# Mutating a minibinder against phosphopantetheine adenylyltransferase

One phenylalanine on a target strand offers a binder both a backbone to pair with and a ring to pack against. It belongs to phosphopantetheine adenylyltransferase from Planctomycetota, an enzyme of coenzyme A biosynthesis.

Target sequence: MTLNSSHTDAGGLSHSIAVYTGSFDPVTLGHLHIIERASKLFDTLVVGIGINADKKSLFNPEERIELVQTISNHLPNVRVQTFDGLAVDFVRSLGAGVMVRGIRPLTDIAGEFTMMMANRQLDADIETVFLMADERFAHVSSSLLKQIAALSENDDHLAKFVPRPIIPSLRAKLAAPSV

Starting 77-residue minibinder: SSARARIGGFEIRLPRVTDDMSPKEIARAFAAFFRAFEEYYEVTLEDDELSEEDKEKVRRNLRKTRRAREEFERLAQ

Computed backbone of the complex, before any changes:
């Protein structure tokens, strides 16, 4: 599933195509901030929703695609799809030369250096670009969202953490009998 | 605050290593990479809304990153 690109791929990858991977369960304002910034830096941004068979999720993969598409449809160069396996393999499968990684102040970049170099050995042609997630949005968890939704019917409280268009779906999911 | 706006504007790239780079050029590229992260952490510590617990974690990250940068600078000598 290779994206069409205007850049010549002389045995390599297009560095005008970037991929931002994550679980997006659900997409948050922190995710949206990175999506918006990356969409301005590259000709095409693919949001890759990672799936793992052994993990419990709040939203299934199809729901997560729809949520991300809904909040990013004002960005004409953003595409959304799922993947499994290694993120670097997914990036290469799209013909993309850039992987975007969101970082926060608590990210220990020196401690992660060995893994970054190992990942580059897996595909040396892929450039990693680190973008700062806005600190206002960095501390969102599904358990926090669940607590806020349970204690307040005021959508303004959830809207501090997630884009407003997803709030009805989030509330419906949290009210459903599950787990 | 202006610290939070500056934090949101950071863009840092992992250096590419190409066949035409000398070992000293490679070391300089990684020293610059870690210096950019030191600046990111230093700006973060100016954020008054960060808890003291989180500031201590950032200070730890800054110290580790500074050590990494200094090692690459020595290799670049």
């Amino acid at each position: 599933m290779t994206l069409n690109s205007s850049h010549t791929d002389a045995g390599g990858l297009s560095h005008s195509i970037a991929v931002y991977t994550g679980s997006f369960d659900p997409v948050t304002l922190g995710h949206l901030h990175i999506i918006e910034r990356a969409s301005k830096l590259f000709d095409t941004l693919v949001v890759g929703i990672g799936i793992n068979a052994d993990k419990k999720s709040l939203f299934n993969p199809e729901e997560r695609i729809e949520l991300v598409q809904t909040i990013s449809n004002h960005l004409p160069n953003v595409r959304v799809q799922t993947f499994d396996g290694l993120a670097v393999d997914f990036v290469r499968s799209l013909g993309a030369g850039v992987m975007v990684r969101g970082i926060r102040p608590l990210t220990d970049i020196a401690g992660e250096f060995t893994m970054m170099m190992a990942n580059r050995q897996l595909d040396a042609d892929i450039e990693t670009v680190f973008l700062m997630a806005d600190e206002r949005f960095a501390h969102v968890s599904s358990s926090l969202l669940k607590q806020i939704a349970a204690l307040s019917e005021n959508d303004d409280h959830l809207a501090k953490f997630v884009p407003r268009p997803i709030i009805p779906s989030l509330r419906a999911k949290l009210a459903a009998p599950s787990v | 605050s202006s610290a939070r706006a500056r934090i949101g504007g950071f863009e840092i790239r992992l250096p590419r290593v190409t066949d035409d780079m000398s070992p000293k050029e490679i070391a300089r590229a990684f020293a610059a990479f870690f210096r950019a992260f030191e600046e990111y952490y230093e700006v973060t510590l100016e954020d008054d809304e960060l808890s003291e617990e989180d500031k201590e974690k950032v200070r730890r990250n800054l110290r580790k990153t500074r050590r990494a940068r200094e090692e690459f600078e020595r290799l670049a000598q």

That residue is target Phe130. The loop after the binder's first helix runs along its strand, while the second and third helices cover target Ile103 through Phe113. All structures here are computed, so every effect on binding is a prediction, not a measurement. Each variant is made from, and compared with, the incumbent: the best design so far.

## R4Y and F37V

Problem: True or false: R4Y with F37V would boost predicted affinity.

Solution: False; it falls sharply, and no reliable pose emerges. Binder Phe37, on helix 2, lies against target Ile103, Ile109 and Phe130, a hydrophobic patch that valine may underfill. Binder Arg4 changes too, so the blame cannot be assigned.

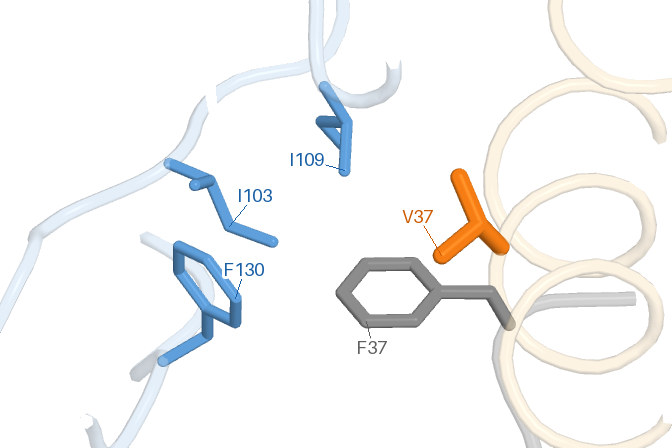
F37V beside target Ile103, Ile109 and Phe130, with the old side chain gray, the new one orange and target residues blue. Each close-up shows one of several predicted models, with close polar atoms joined by dashes; the discussion ignores those that don't recur across predictions.

## F34L

Problem: Is F34L a predicted upgrade over the incumbent?

Solution: No, it's a downgrade. On helix 2, binder Phe34 spans target Ile109, Ala110 and Phe113, whereas leucine reaches only Phe113. The broad ring probably covers this helical surface better.

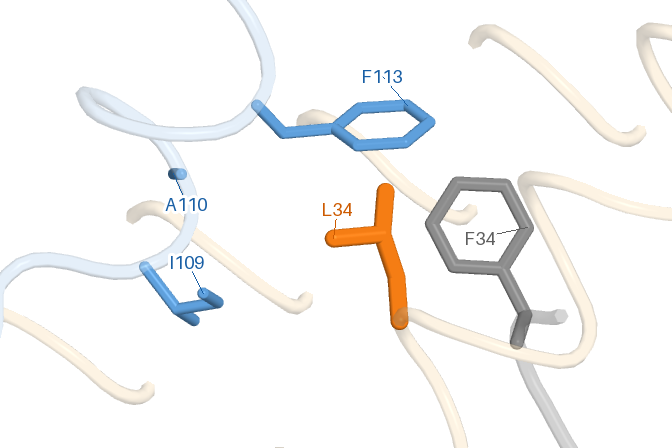
F34L with target Ile109, Ala110 and Phe113.

## I7F

Problem: Will I7F let the binder engage the target more strongly?

Solution: No, less strongly, by prediction. Binder Ile7, on helix 1, grazes target Met132 and Glu135. With phenylalanine, a backbone hydrogen bond to target Arg37 moves from binder Gly8 to position 7, suggesting that the bulk forces a local rearrangement.

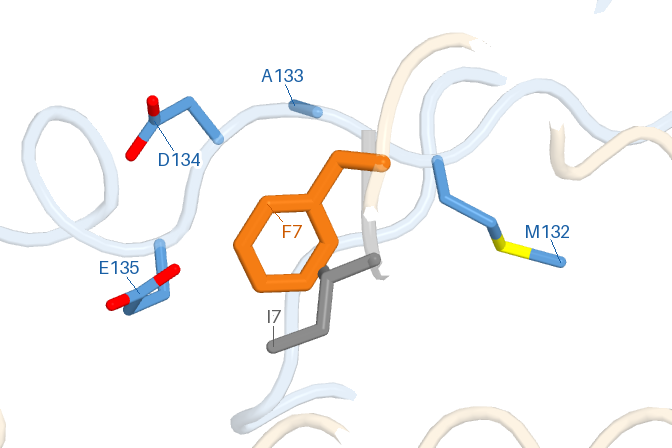
I7F near target Met132 through Glu135.

## R4T

Problem: True or false: R4T would raise affinity.

Solution: False; predicted affinity drops steeply, with no dependable pose. Binder Arg4, on helix 1, sits near target Arg136, so removing its positive charge might have eased repulsion. The contacts do not explain the loss.

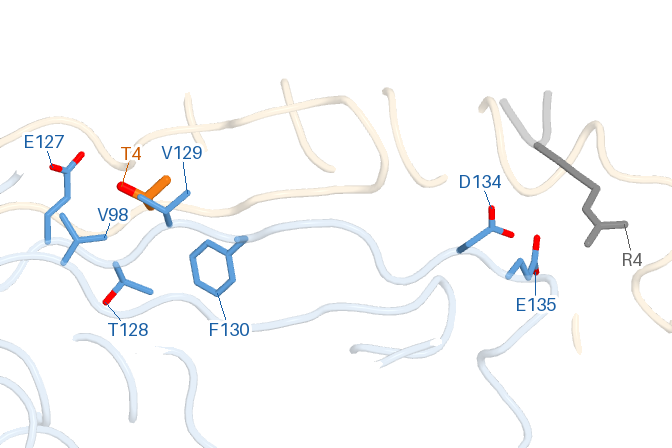
R4T overlaid on the earlier pose, with target residues including Phe130, Asp134 and Glu135.

## F72V

Problem: Is F72V an upgrade for binding?

Solution: No, it's a predicted downgrade. Binder Phe72, on helix 3, rests on target Phe113. Valine makes no lasting contact, the pose shifts, and binder Gly8 loses its bond to target Arg37. Valine's poor fit to helices may contribute.

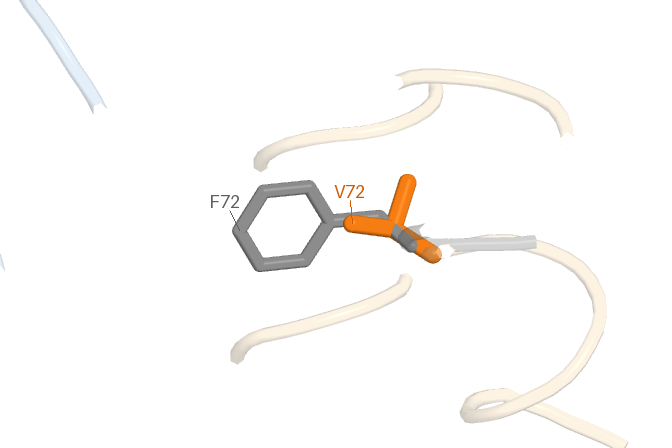
F72V, with the old binder overlaid on the new pose and no target residue near enough to draw.

## G8M and R16Q

Problem: Will G8M with R16Q make the binder hold on more strongly?

Solution: No, the modelled hold is weaker. On helix 1, binder Met8 trades glycine's backbone bond to target Arg37 for packing against Asp134 and Glu135. In the binder loop, Gln16 loses arginine's faint contact with target His15, Arg120 and Asp125. Either mutation could be responsible.

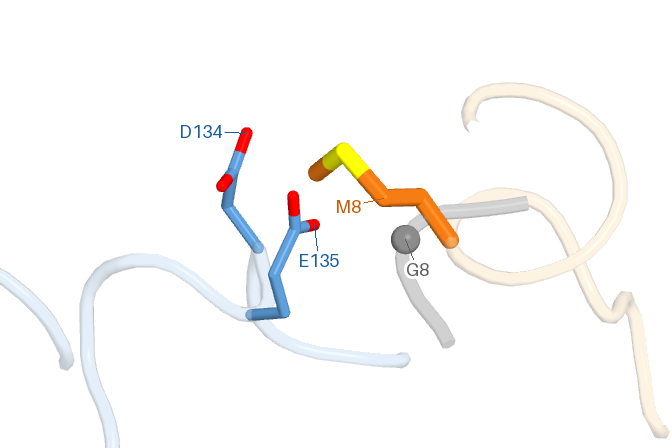
G8M with target Asp134 and Glu135, the old binder overlaid on the new pose.

## I7A

Problem: True or false: I7A would boost affinity.

Solution: True, predicted affinity goes up, and I7A is carried forward. Binder Ala7 only brushes target Met132, but binder Arg16 and Tyr41 gain packing on target Glu127 and Pro105 respectively, while some other contacts lapse. Taken with I7F, this suggests that less bulk here lets the binder settle better.

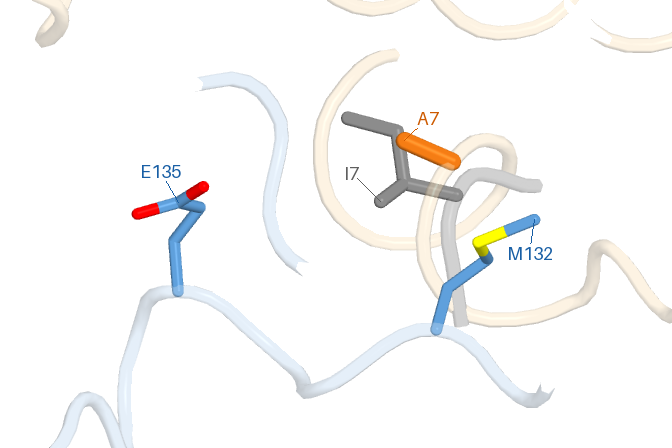
I7A with target Met132 and Glu135.

## K64P

Problem: Is K64P an upgrade over the new incumbent?

Solution: No, it's a large predicted downgrade, without a credible pose. Binder Lys64 lies against target Asp108 and forms a salt bridge with it. Proline removes the charge and probably distorts helix 3.

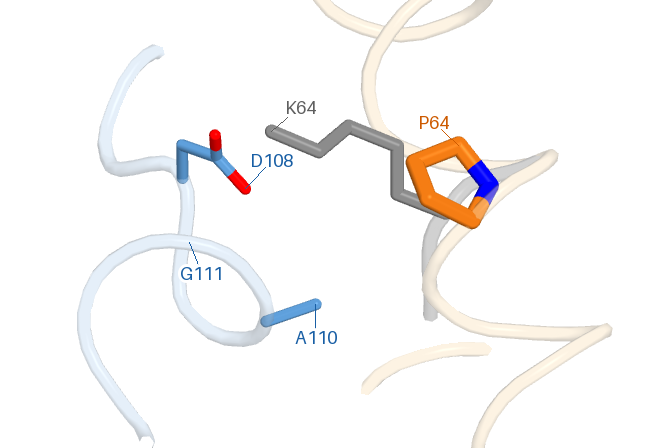
K64P overlaid on the earlier pose, with target Asp108, Ala110 and Gly111.

## F37W and D48P

Problem: Will F37W with D48P strengthen engagement?

Solution: No, predicted engagement is far weaker, and the pose is uncertain. Tryptophan may overcrowd the space binder Phe37 fills among target Ile103, Ile109, Phe130 and Met132. Binder Asp48 has no stable target contact, but proline could strain its loop.

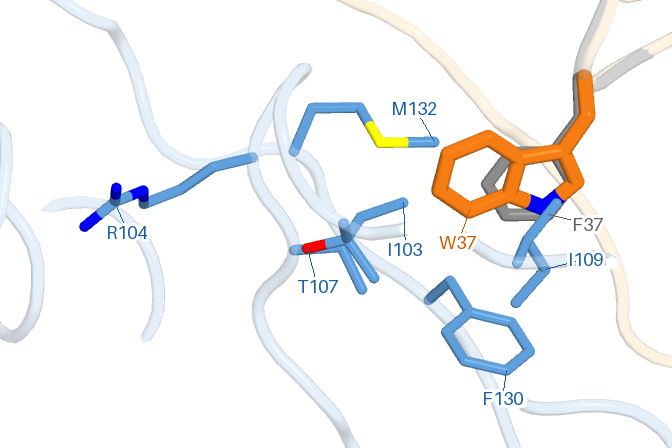
F37W overlaid on the earlier pose, near target Ile103, Ile109, Phe130 and Met132.

## R13N

Problem: True or false: R13N would increase affinity.

Solution: False; computed affinity plunges. In the binder loop, Arg13 forms a salt bridge with target Glu127 and leans on Val129. Short, neutral asparagine does neither. The binder shifts and its Ile12 loses backbone pairing with target Phe130, suggesting that arginine keeps the loop aligned.

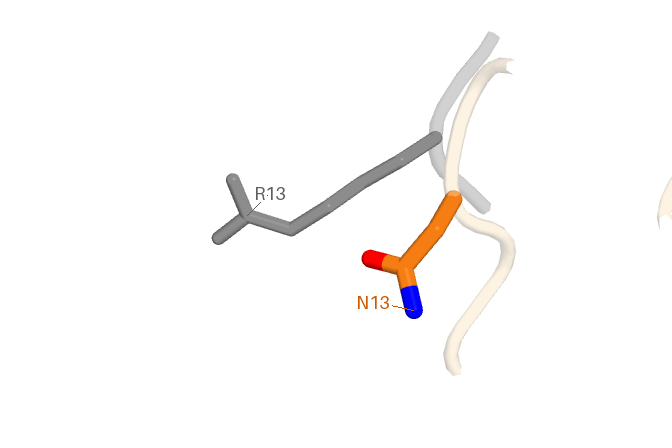
R13N, with the old binder overlaid on the new pose and no target residue within drawing range.

## R16S and F37Y

Problem: Is R16S with F37Y an upgrade?

Solution: No, it's a steep predicted downgrade. Binder Ser16 gives up arginine's salt bridge to target Asp9, hydrogen bond to His15 and packing on Glu127. Binder Tyr37 bonds to the backbone of target Arg104 but leaves Phe130 and Met132, and the pose moves. Either set of losses could matter.

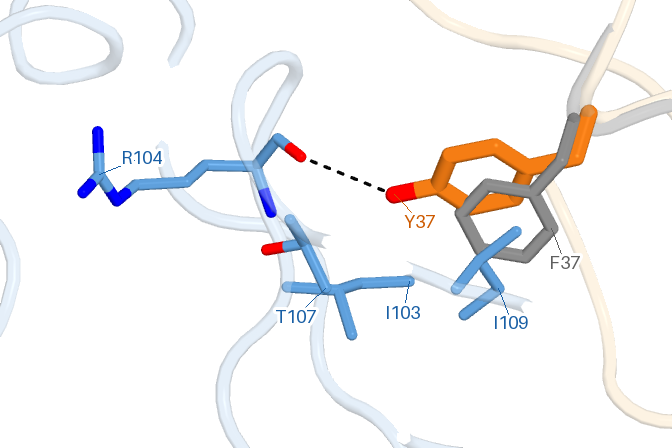
F37Y with target Ile103, Arg104, Thr107 and Ile109, the old binder overlaid on the new pose.

## G8L and D54N

Problem: Will G8L with D54N let the binder engage more strongly?

Solution: Yes, more strongly in the prediction, and both join the incumbent. Binder Leu8 keeps the backbone bond to target Arg37 and adds packing against His33, Met132, Ala133 and Asp134. On helix 3, binder Asn54 touches target Leu106 as aspartate does. The added packing is a plausible cause, but neither mutation is tested alone.

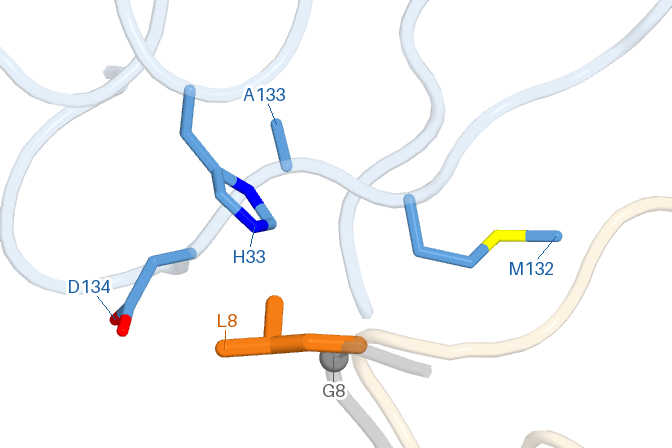
G8L with target His33, Met132, Ala133 and Asp134.

## E11I

Problem: True or false: E11I would boost affinity.

Solution: True, modelled affinity rises, and E11I is kept. In the binder loop, Glu11 lies against target Val129 and Leu131, while Ile11 meets target Leu41 and Leu131. These hydrophobic neighbors probably suit isoleucine better than a charged carboxylate.

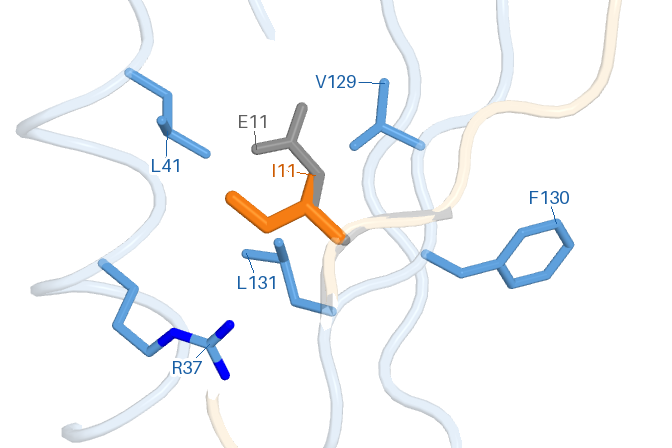
E11I near target Leu41, Val129 and Leu131.

## F33Y and V58A

Problem: Is F33Y with V58A an upgrade over this incumbent?

Solution: No, it's a major predicted downgrade. On helix 2, binder Tyr33 still contacts target Ile109 and Phe130, but its hydroxyl may be costly in such nonpolar surroundings. On helix 3, binder Ala58 loses valine's contact with target Pro105. Their effects cannot be separated.

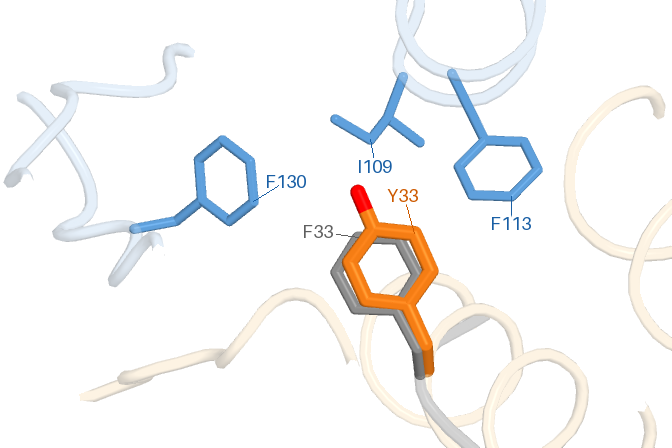
F33Y with target Ile109, Phe113 and Phe130.

## F72M

Problem: Will F72M let the binder engage more strongly?

Solution: No, about as strongly by prediction, so the incumbent stays. Binder Met72 loses the ring's contact with target Phe113, as valine does. Losing that contact alone therefore seems insufficient to explain F72V; methionine may simply suit the helix better than valine.

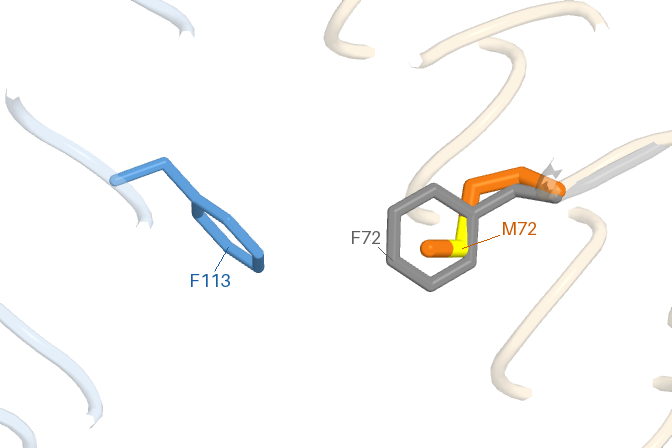
F72M with target Phe113.

## T65Y

Problem: True or false: T65Y would raise affinity.

Solution: False; expected affinity falls a long way. Binder Thr65, on helix 3, touches target Ile109. Tyrosine packs against target Ile109 and Ala110 and hydrogen bonds to their backbones, but binder Phe33 loses contact with Ile109. The larger ring may gain its bonds at the expense of existing packing.

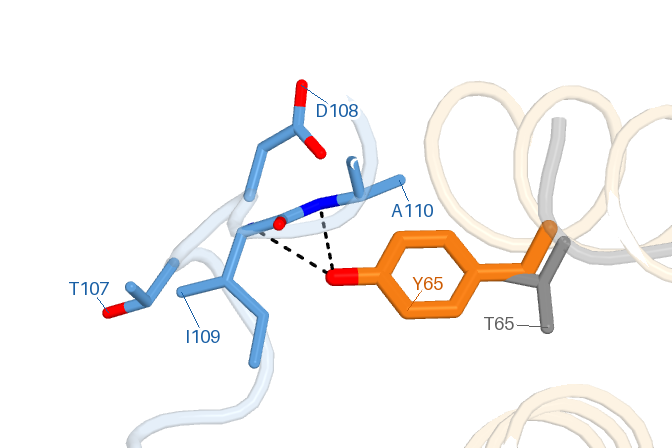
T65Y beside target Thr107 through Ala110.

## F10D

Problem: Is F10D an upgrade for binding?

Solution: No, it's a severe predicted downgrade. In the binder loop, Phe10 covers target Met132 and bonds through its backbone to target Arg37. Aspartate only skims them, probably sacrificing hydrophobic burial while placing charge beside a nonpolar surface.

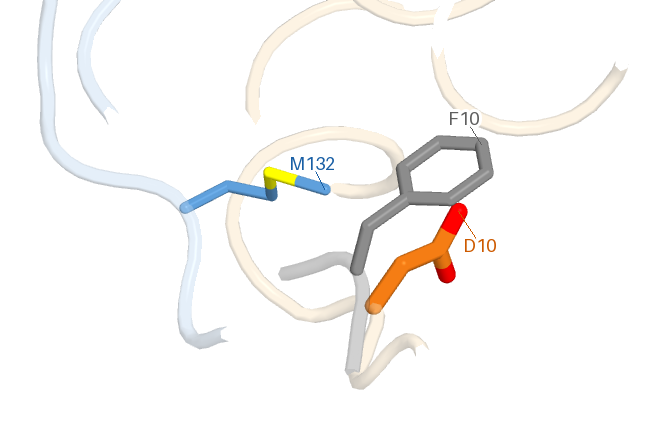
F10D with target Met132.

## What this target wants

The best design carries I7A, G8L, E11I and D54N. It is predicted to bind far better than the start, with a confidently modelled interface.

Final sequence: SSARARALGFIIRLPRVTDDMSPKEIARAFAAFFRAFEEYYEVTLEDDELSEENKEKVRRNLRKTRRAREEFERLAQ

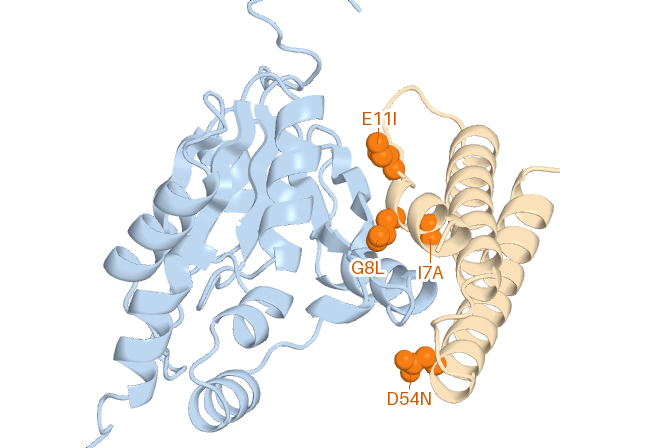
The final complex, with the target pale blue, the binder pale orange and mutated side chains as orange spheres.

The predictions favor a binder loop whose Ile12 and Leu14 pair by backbone with target Phe130 and Thr128. Around them, binder Phe10 covers target Met132, hydrophobic Ile11 meets target Leu41 and Leu131, and Arg13 reaches target Glu127. On binder helix 1, they favor Arg4, a small residue at 7 and, at least alongside Asn54, leucine at 8.

Binder Phe33, Phe34 and Phe37 cover the hydrophobic surface around target Ile109, though only Phe34 is tested alone. On helix 3, binder Lys64 pairs with target Asp108, and position 72 accepts phenylalanine or methionine. In the binder, the predictions disfavor bulky rings at 7 and 65, aspartate at 10, proline at 64 and valine at 72.